The starting design is an 88-residue minibinder that lies against a LysR substrate-binding domain-containing protein, touching it with two helices and a strand. All structures and binding changes described here are computed predictions, not measurements.

Target sequence: MFPSARRRGVIRRWVASRLGLRLLAKPAPSRHNALAYIAGHHGLAAKGLIEAIPDSGGLEALCLQALGLGLRSRVVRLEAGSLNRLQLPCLVQHEQLGWMPLVAVHEAHVTVQHPLQGRVSLPRDAWAMAFMGLALEFRPAP

Starting design: SKLERLIDQTVNLILEVEEIVKKEKLKDLIIRLYIDKNGNGYLQVKDKILKFNPASPESAIIIAMTVAEFMREKKGIEIKDFEIIFLQ

A model of the two together, with the target as the first chain:
């Protein structure tokens, strides 16, 4: 019965590695627009909730920024086939472009609010190649 | 350092969650992170509440997410739901 110190060391190394990767992640440049879109969908882009949202921090900062707009967040890990079950609109993480709204899911295409191109439809296979497997669903905070 | 504190708090919570999962033989988890006005974190797993004092709300979220990721990736536990709740 000697593994507790060794097991703690193994866990610690994994945690340190994972946190190192997370802290190096670049913030999404269009985060304000993405959150404003979601807030507007829920009727929360009203005058009293408008503040500049910085393009800094990772997923955790995004959740806090959403709360500042009156949105409660739910983290969803995406798997093959799970796009159909997402509550829309939501935010999805693109490997190169960061977080953007997913607006619609159809049989062969998805529609996103692209940070540079606006509303575009992409083939689902092309989207799957660039997708990081995380989504953020929202609902109004009580 | 701040990073070492973050790592240590995460490791401590992982060990506590592992014990709950082992004792109750759980195959899945529902995780809720509560953050109060004073900055205390409360990680709810099953009917247990694990208290911790993160450096910030952002740190609390990082810690809770990393705990969830560990349980899924290293222990094969399905994370059925993960919610973040700011207490008034």
């Amino acid at each position: 019965m000697f593994p507790s110190a060794r097991r703690r060391g193994v866990i610690r190394r994994w945690v340190a590695s994972r946190l190192g990767l997370r802290l190096l992640a670049k913030p999404a440049p269009s985060r304000h627009n993405a959150l404003a879109y979601i807030a507007g969908h829920h009727g929360l882009a009203a005058k009293g909730l408008i503040e500049a949202i910085p393009d800094s921090g990772g997923l955790e900062a995004l959740c806090l920024q959403a709360l500042g707009l009156g949105l409660r967040s739910r983290v969803v890990r995406l798997e093959a086939g799970s796009l159909n079950r997402l509550q829309l609109p939501c935010l999805v993480q693109h490997e190169q472009l960061g977080w953007m709204p997913l607006v619609a899911v159809h049989e062969a295409h998805v529609t996103v609010q692209h940070p540079l191109q606006g509303r575009v439809s992409l083939p689902r296979d092309a989207w799957a190649m660039a997708f990081m497997g995380l989504a953020l669903e929202f609902r109004p905070a009580p | 350092s701040k990073l070492e504190r973050l790592i240590d708090q995460t490791v401590n919570l992982i060990l506590e969650v592992e014990e709950i999962v082992k004792k109750e033989k759980l195959k899945d988890l529902i995780i809720r992170l509560y953050i109060d006005k004073n900055g205390n974190g409360y990680l709810q797993v099953k009917d247990k509440i694990l208290k911790f004092n993160p450096a910030s709300p952002e740190s609390a979220i990082i810690i809770a997410m990393t705990v969830a990721e560990f349980m899924r990736e290293k222990k094969g536990i399905e994370i059925k739901d993960f919610e973040i709740i700011f207490l008034q």

The binder's first helix rests on a target helix where nonpolar Ile11, Val15 and Leu19 sit among arginines. Its second helix spans that surface and a neighboring one around target Glu60 and Leu64. Its fourth strand runs beside the target strand carrying Arg72, Arg74 and Val75. Every change below is made in the binder.

The first mutant changes Leu6 to Val and Ile62 to Arg, and in silico it looks like an upgrade. In the first helix, the shorter Val6 only grazes target Leu19, which leucine rested against. In the second, Arg62 takes up Leu19, whereas isoleucine touched target Arg22 and Glu60. Both changes are carried forward.

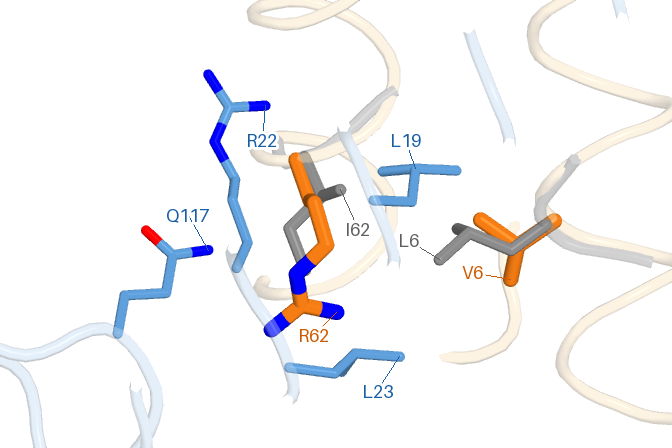
Ile62 to Arg and Leu6 to Val near target Leu19, Arg22 and Leu23, with old side chains gray, new ones orange and target residues blue. The close-ups each come from a single predicted structure, whose polar contacts are dashed; the description keeps to bonds found in a majority of the models.

In terms of predicted binding, returning Arg62 to Ile is a step backward from the best design so far. Arginine lies against target Leu19, while the isoleucine mutant cannot be placed reliably. This single change shows that arginine is preferred when Val6 is present, so Arg62 stays.

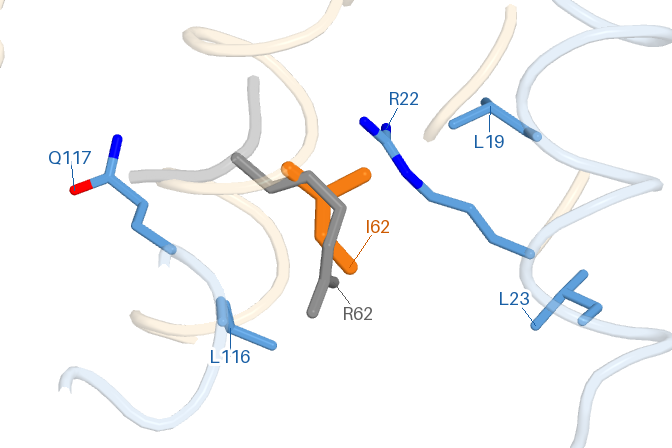
Arg62 to Ile, with target Leu19, Arg22 and Leu23.

Built into the best design so far, Asp8 to Glu is predicted to preserve binding. The first-helix aspartate forms a salt bridge with target Arg12, and the longer glutamate reaches target Arg8 as well. The added pairing brings no clear benefit, perhaps because a more flexible side chain costs more to hold still. Asp8 remains.

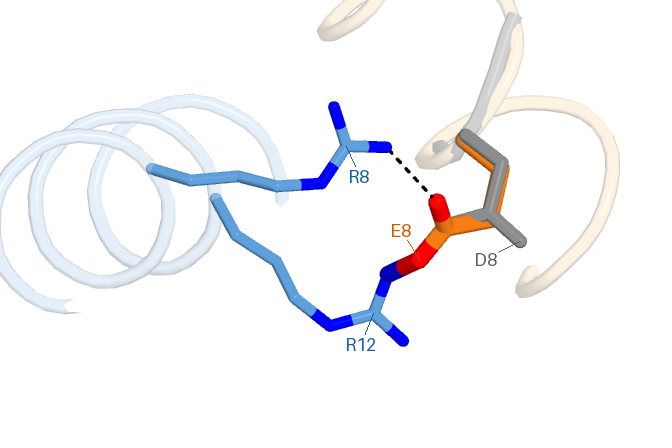
Asp8 to Glu, with target Arg8 and Arg12.

Changing Leu15 to Phe has no expected effect on affinity. Both side chains reach from the first helix to target Arg8 and Ile11. The ring adds target Pro3, and binder Val6 settles against target Leu19. There seems to be room for an aromatic group but little reward, and leucine is retained.

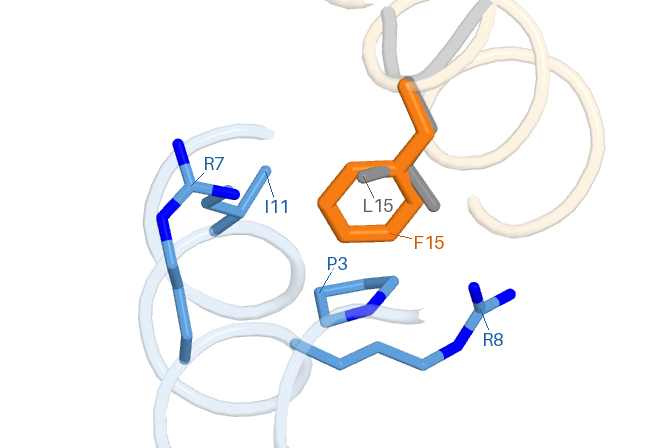
Leu15 to Phe, with target Pro3, Arg8 and Ile11.

Checked in silico, Ile14 to Leu looks like a wash. Either isomer covers target Ile11 from the first helix, suggesting that the exact branching matters little. Elsewhere, binder Met65 gains target Val75 while binder Leu15 loses target Ile11. The design keeps Ile14.

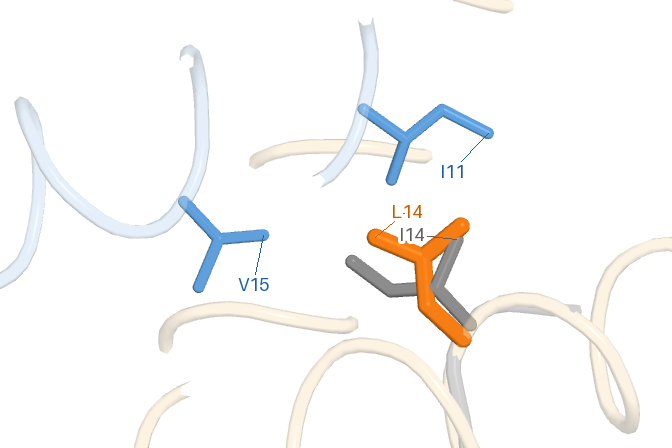
Ile14 to Leu, with target Ile11 and Val15.

The next mutant combines Val11 to Ile, Asn12 to Asp, Lys27 to Asn and Phe86 to Arg, and its predicted binding improves on the best design so far. In the first helix, Asp12 turns a hydrogen bond with target Arg8 into a salt bridge, a sensible match for this basic surface. Binder Ile11 keeps valine's contacts with target Arg8, Ile11 and Arg12 but loses Val15.

On the fourth strand, Arg86 leans on target Leu67, where phenylalanine had by now no lasting contact. Loop position 27 has no stable partner before or after, and binder Ile61 gains target Cys63 and Leu64. All four changes go forward, though none can be credited alone.

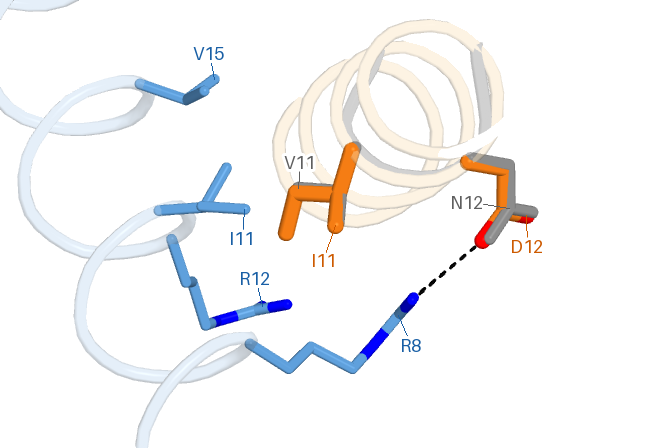
Val11 to Ile and Asn12 to Asp, with target Arg8, Ile11, Arg12 and Val15.

Introduced together, Leu15 to Phe, Lys74 to Pro, Lys80 to Ile and Phe82 to Trp greatly loosen predicted binding. No trustworthy bound arrangement emerges, so only the old contacts offer clues. Binder Leu15 touched target Ile11, Lys74 lay on target Trp14, and loop residue Lys80 had no regular partner. Binder Phe82 held target Val75 through its side chain and a backbone hydrogen bond. Since Phe15 was tolerated earlier, likelier causes are proline disturbing the second helix or tryptophan crowding the strand. The mutant is dropped.

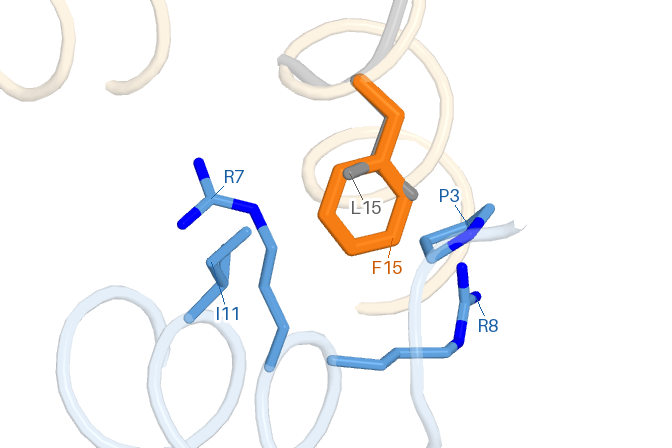
Leu15 to Phe overlaid on the earlier design's pose, with target Pro3, Arg8 and Ile11.

The expected effect of Glu58 to Lys on affinity is beneficial. Both residues touch target Leu64 from the second helix, but glutamate also puts a negative charge near target Glu60. Relief of that repulsion probably explains the gain, even without a new salt bridge. Lys58 is carried forward.

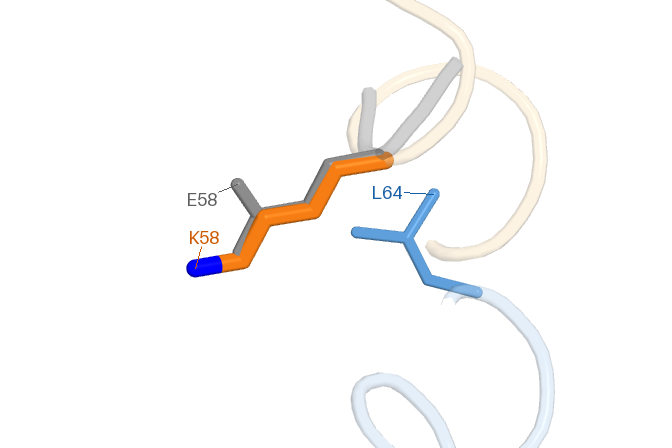
Glu58 to Lys, with target Leu64.

Tested in silico, Glu73 to Asp with Glu83 to Gln looks like a severe downgrade. Glu73, in the second helix, paired with target Arg18, and Glu83, on the fourth strand, with target Arg72 and Arg139. Shortening one acid and neutralizing the other may weaken both attachments, but the mutant has no dependable pose in which to check. Both glutamates stay.

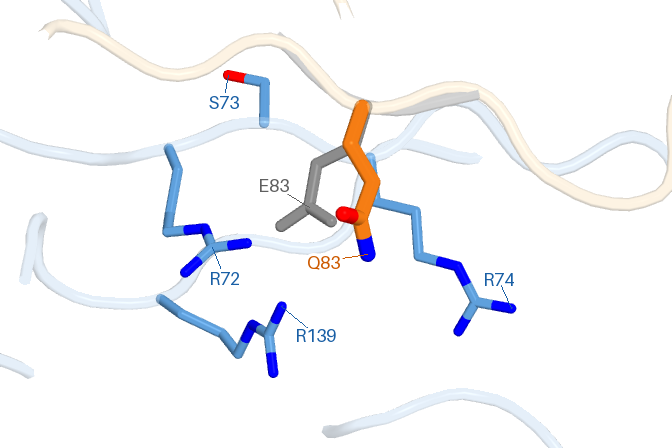
Glu83 to Gln overlaid on the earlier design's pose, with target Arg72, Arg74 and Arg139.

For modelled binding, Asp8 to Tyr with Arg62 to His is a step back from the best design so far. Tyr8 gives up the salt bridge to target Arg12 and merely brushes target Arg8. Binder Arg62 at this stage touches target Leu19 and forms a salt bridge with Glu60, whereas histidine simply rests against target Arg22 and Glu60. Either lost charge pair could matter, and neither change is kept.

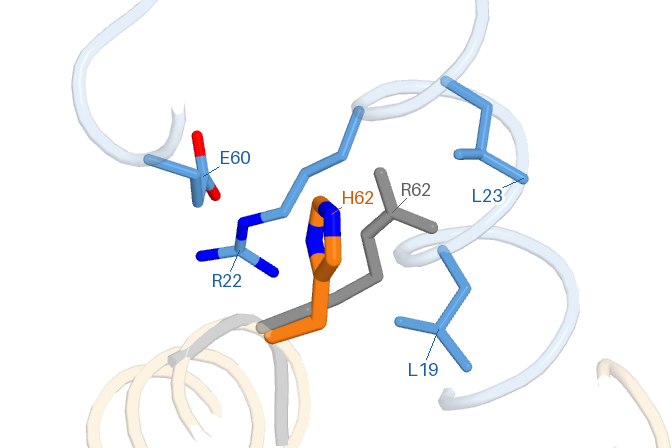
Arg62 to His, with target Leu19, Arg22 and Glu60.

Engineered into the best design so far, Arg62 to Lys, Arg72 to Val, Phe82 to Met and Arg86 to Glu sharply weaken predicted binding. Lys62 still touches target Glu60 but loses the salt bridge and target Leu19. Val72, in the second helix, removes a like charge near target Arg77 along with the packing there. Met82 retains only the backbone bond to target Val75, and Glu86 hardly reaches target Leu67. These losses may add up to outweigh any relief of repulsion. The set is discarded.

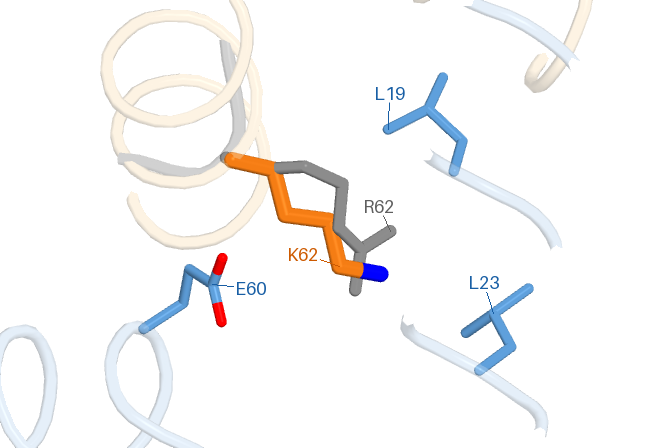
Arg62 to Lys, with target Leu19, Leu23 and Glu60.

Asp81 to Tyr has a favorable effect on computed affinity. On the fourth strand, it trades a salt bridge with target Arg74 for a hydrogen bond while still lying against that residue. Binder Glu83 now pairs with Arg74, although binder Arg32 also comes near that positive charge. A plausible reading is that the ring offers the arginine a broad surface while a nearby acid takes over the charge pairing. Tyr81 is adopted.

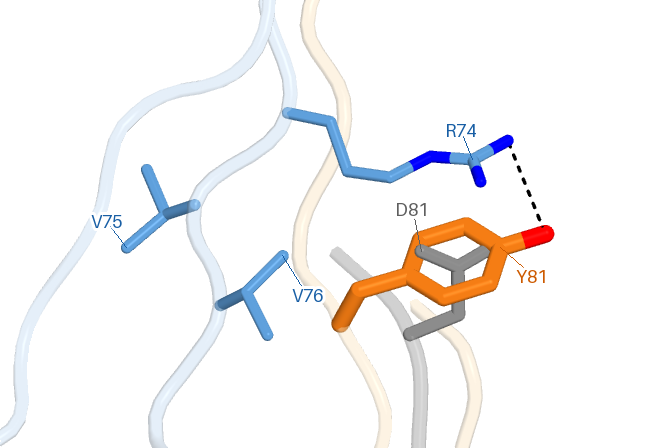
Asp81 to Tyr, with target Arg74, Val75 and Val76.

In silico, Glu83 to Asp comes out about even. The shorter acid keeps the salt bridge to target Arg74 but loses target Arg72. Binder Tyr81 loses its hydrogen bond and gains target Val76, while binder Thr66 bonds to target Arg22. These shifts may cancel, and Glu83 remains.

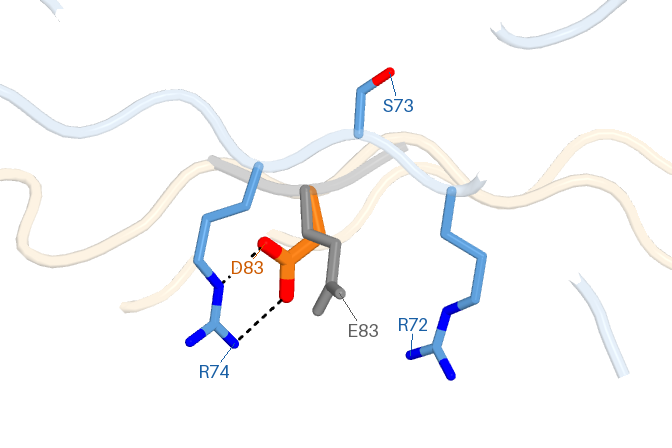
Glu83 to Asp, with target Arg72, Ser73 and Arg74.

In predicted binding, the mutant with Ile11 to Trp, Glu18 to Tyr, Arg62 to Lys and Phe82 to Gln falls far behind the best design so far. It yields no credible pose, leaving the cause uncertain. Tryptophan may be too large for the space beside target Arg8, Ile11 and Arg12. The other changes put at risk Glu18's salt bridge with target Arg7, Arg62's with target Glu60, and Phe82's packing against target Val75. None is kept.

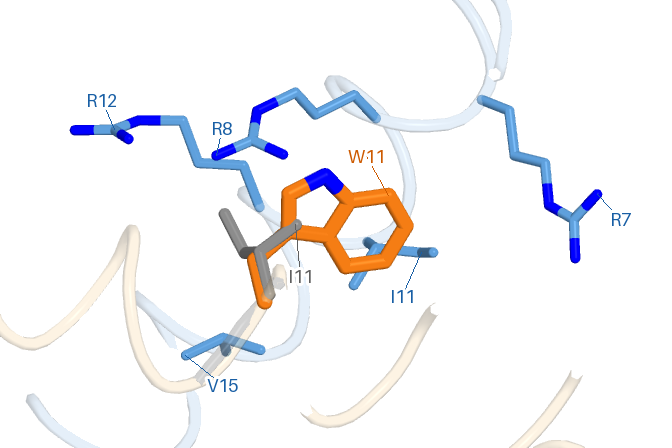
Ile11 to Trp overlaid on the earlier design's pose, with target Arg8, Ile11, Arg12 and Val15.

Made together, Ile11 to Val and Lys74 to Leu are predicted to loosen binding greatly. The contacts do not explain this: valine keeps target Arg8, Ile11 and Arg12 and regains Val15, while leucine lies on target Trp14 as lysine did. Binder Ile11 and Lys74 stay.

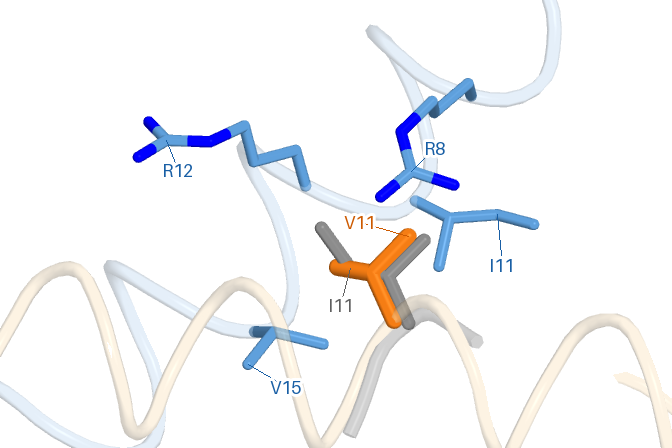
Ile11 to Val, with target Arg8, Ile11, Arg12 and Val15.

The expected effect of Val6 to Met with Phe82 to Val is a gain in affinity. Methionine reaches target Leu19, which valine only skimmed. Val82 loses the ring's contact with target Val75 but keeps the backbone hydrogen bond, and its branched shape generally suits a strand. Binder Met65, Thr66 and Ile84 gain target Val75, Leu19 and Leu67 respectively, while target Glu60 loses its salt bridge with Arg62 and its contact with Met65. Better nonpolar packing overall may be responsible, and the two changes advance as a pair.

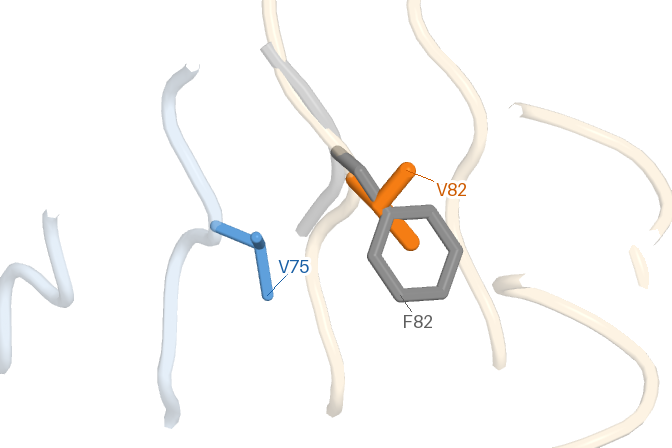
Phe82 to Val, with target Val75.

Checked computationally, Glu18 to Ala makes little difference. Alanine gives up the first helix's salt bridge to target Arg7 and finds no other partner, so that pairing seems to contribute little, as is common where water competes for the charges. Glu18 is left in place.

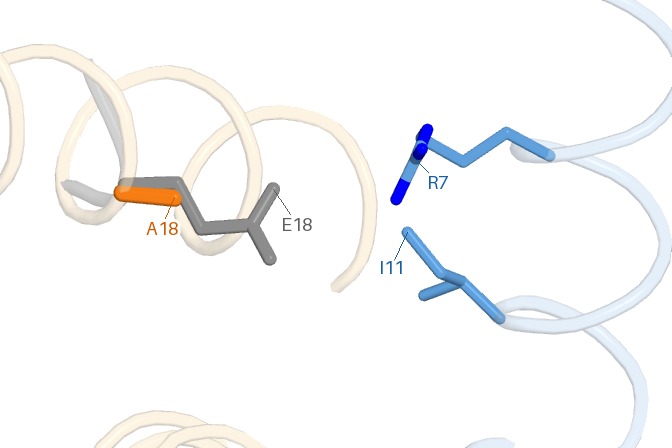
Glu18 to Ala, with target Arg7 and Ile11.

In terms of predicted binding, Ile7 to Leu with Arg62 to Tyr is neither a gain nor a loss. In the first helix, Leu7 keeps target Arg12, Val15 and Ala16 and adds Leu19, which binder Thr66 loses. Tyr62 keeps target Glu60 and adds Arg22 and Leu23, so a positive charge at this position appears dispensable in this setting. Neither change is adopted.

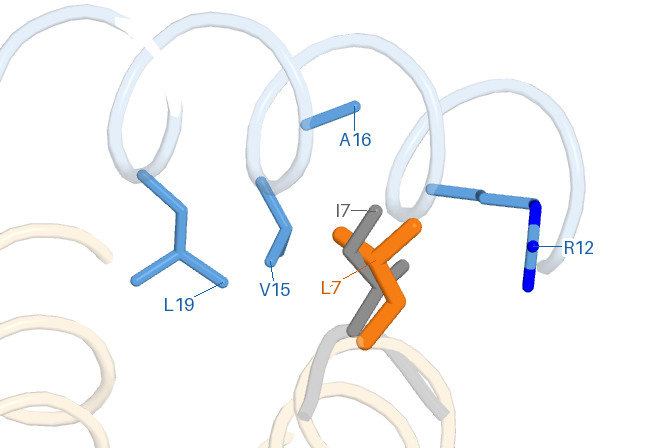
Ile7 to Leu, with target Arg12, Val15, Ala16 and Leu19.

The best design overall is the mutant that introduced Met6 and Val82. It also carries Ile11, Asp12, Asn27, Lys58, Arg62, Tyr81 and Arg86. It is predicted to bind far better than the starting design, and its interface is modelled with confidence.

Final design: SKLERMIDQTIDLILEVEEIVKKEKLNDLIIRLYIDKNGNGYLQVKDKILKFNPASPKSAIRIAMTVAEFMREKKGIEIKYVEIIRLQ

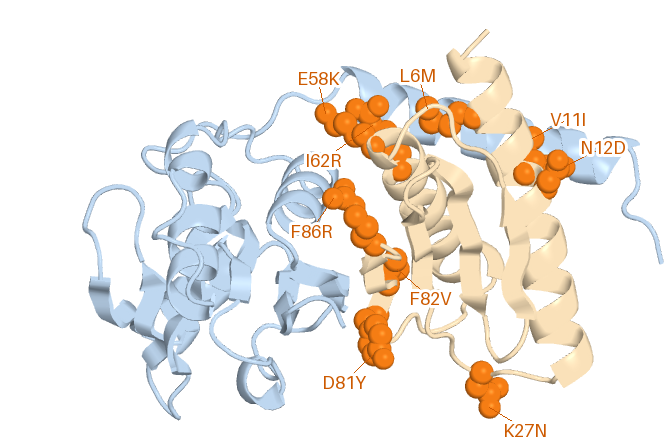
The whole final complex, with the target pale blue, the binder pale orange and side chains that differ from the start as orange spheres.

Against this target, the predictions favor nonpolar packing bordered by acids. Binder Met6, Ile7, Thr10, Ile11, Ile14, Leu15 and Phe70 cover the target helix from Ile11 to Leu19. Acids at binder positions 8, 12, 69, 73 and 83 meet the target's arginines, while the one at 18 seems optional. Near target Glu60 the preference reverses, and lysine does better than glutamate at binder position 58. At position 62, arginine beats isoleucine, and tyrosine is tolerated alongside Leu7.

Along the binder's strand, the predictions favor backbone pairing with target Ser73 and Val75, tyrosine at 81 against target Arg74, and a nonpolar residue at 84 against target Cys63 and Leu67. Valine suffices at 82 in the company of Met6. Beyond an acid at 58, they warn against tryptophan at 11 or 82, replacing Lys74, and weakening the acids at 73 and 83 together, though these further warnings rest on mutants with several changes at once.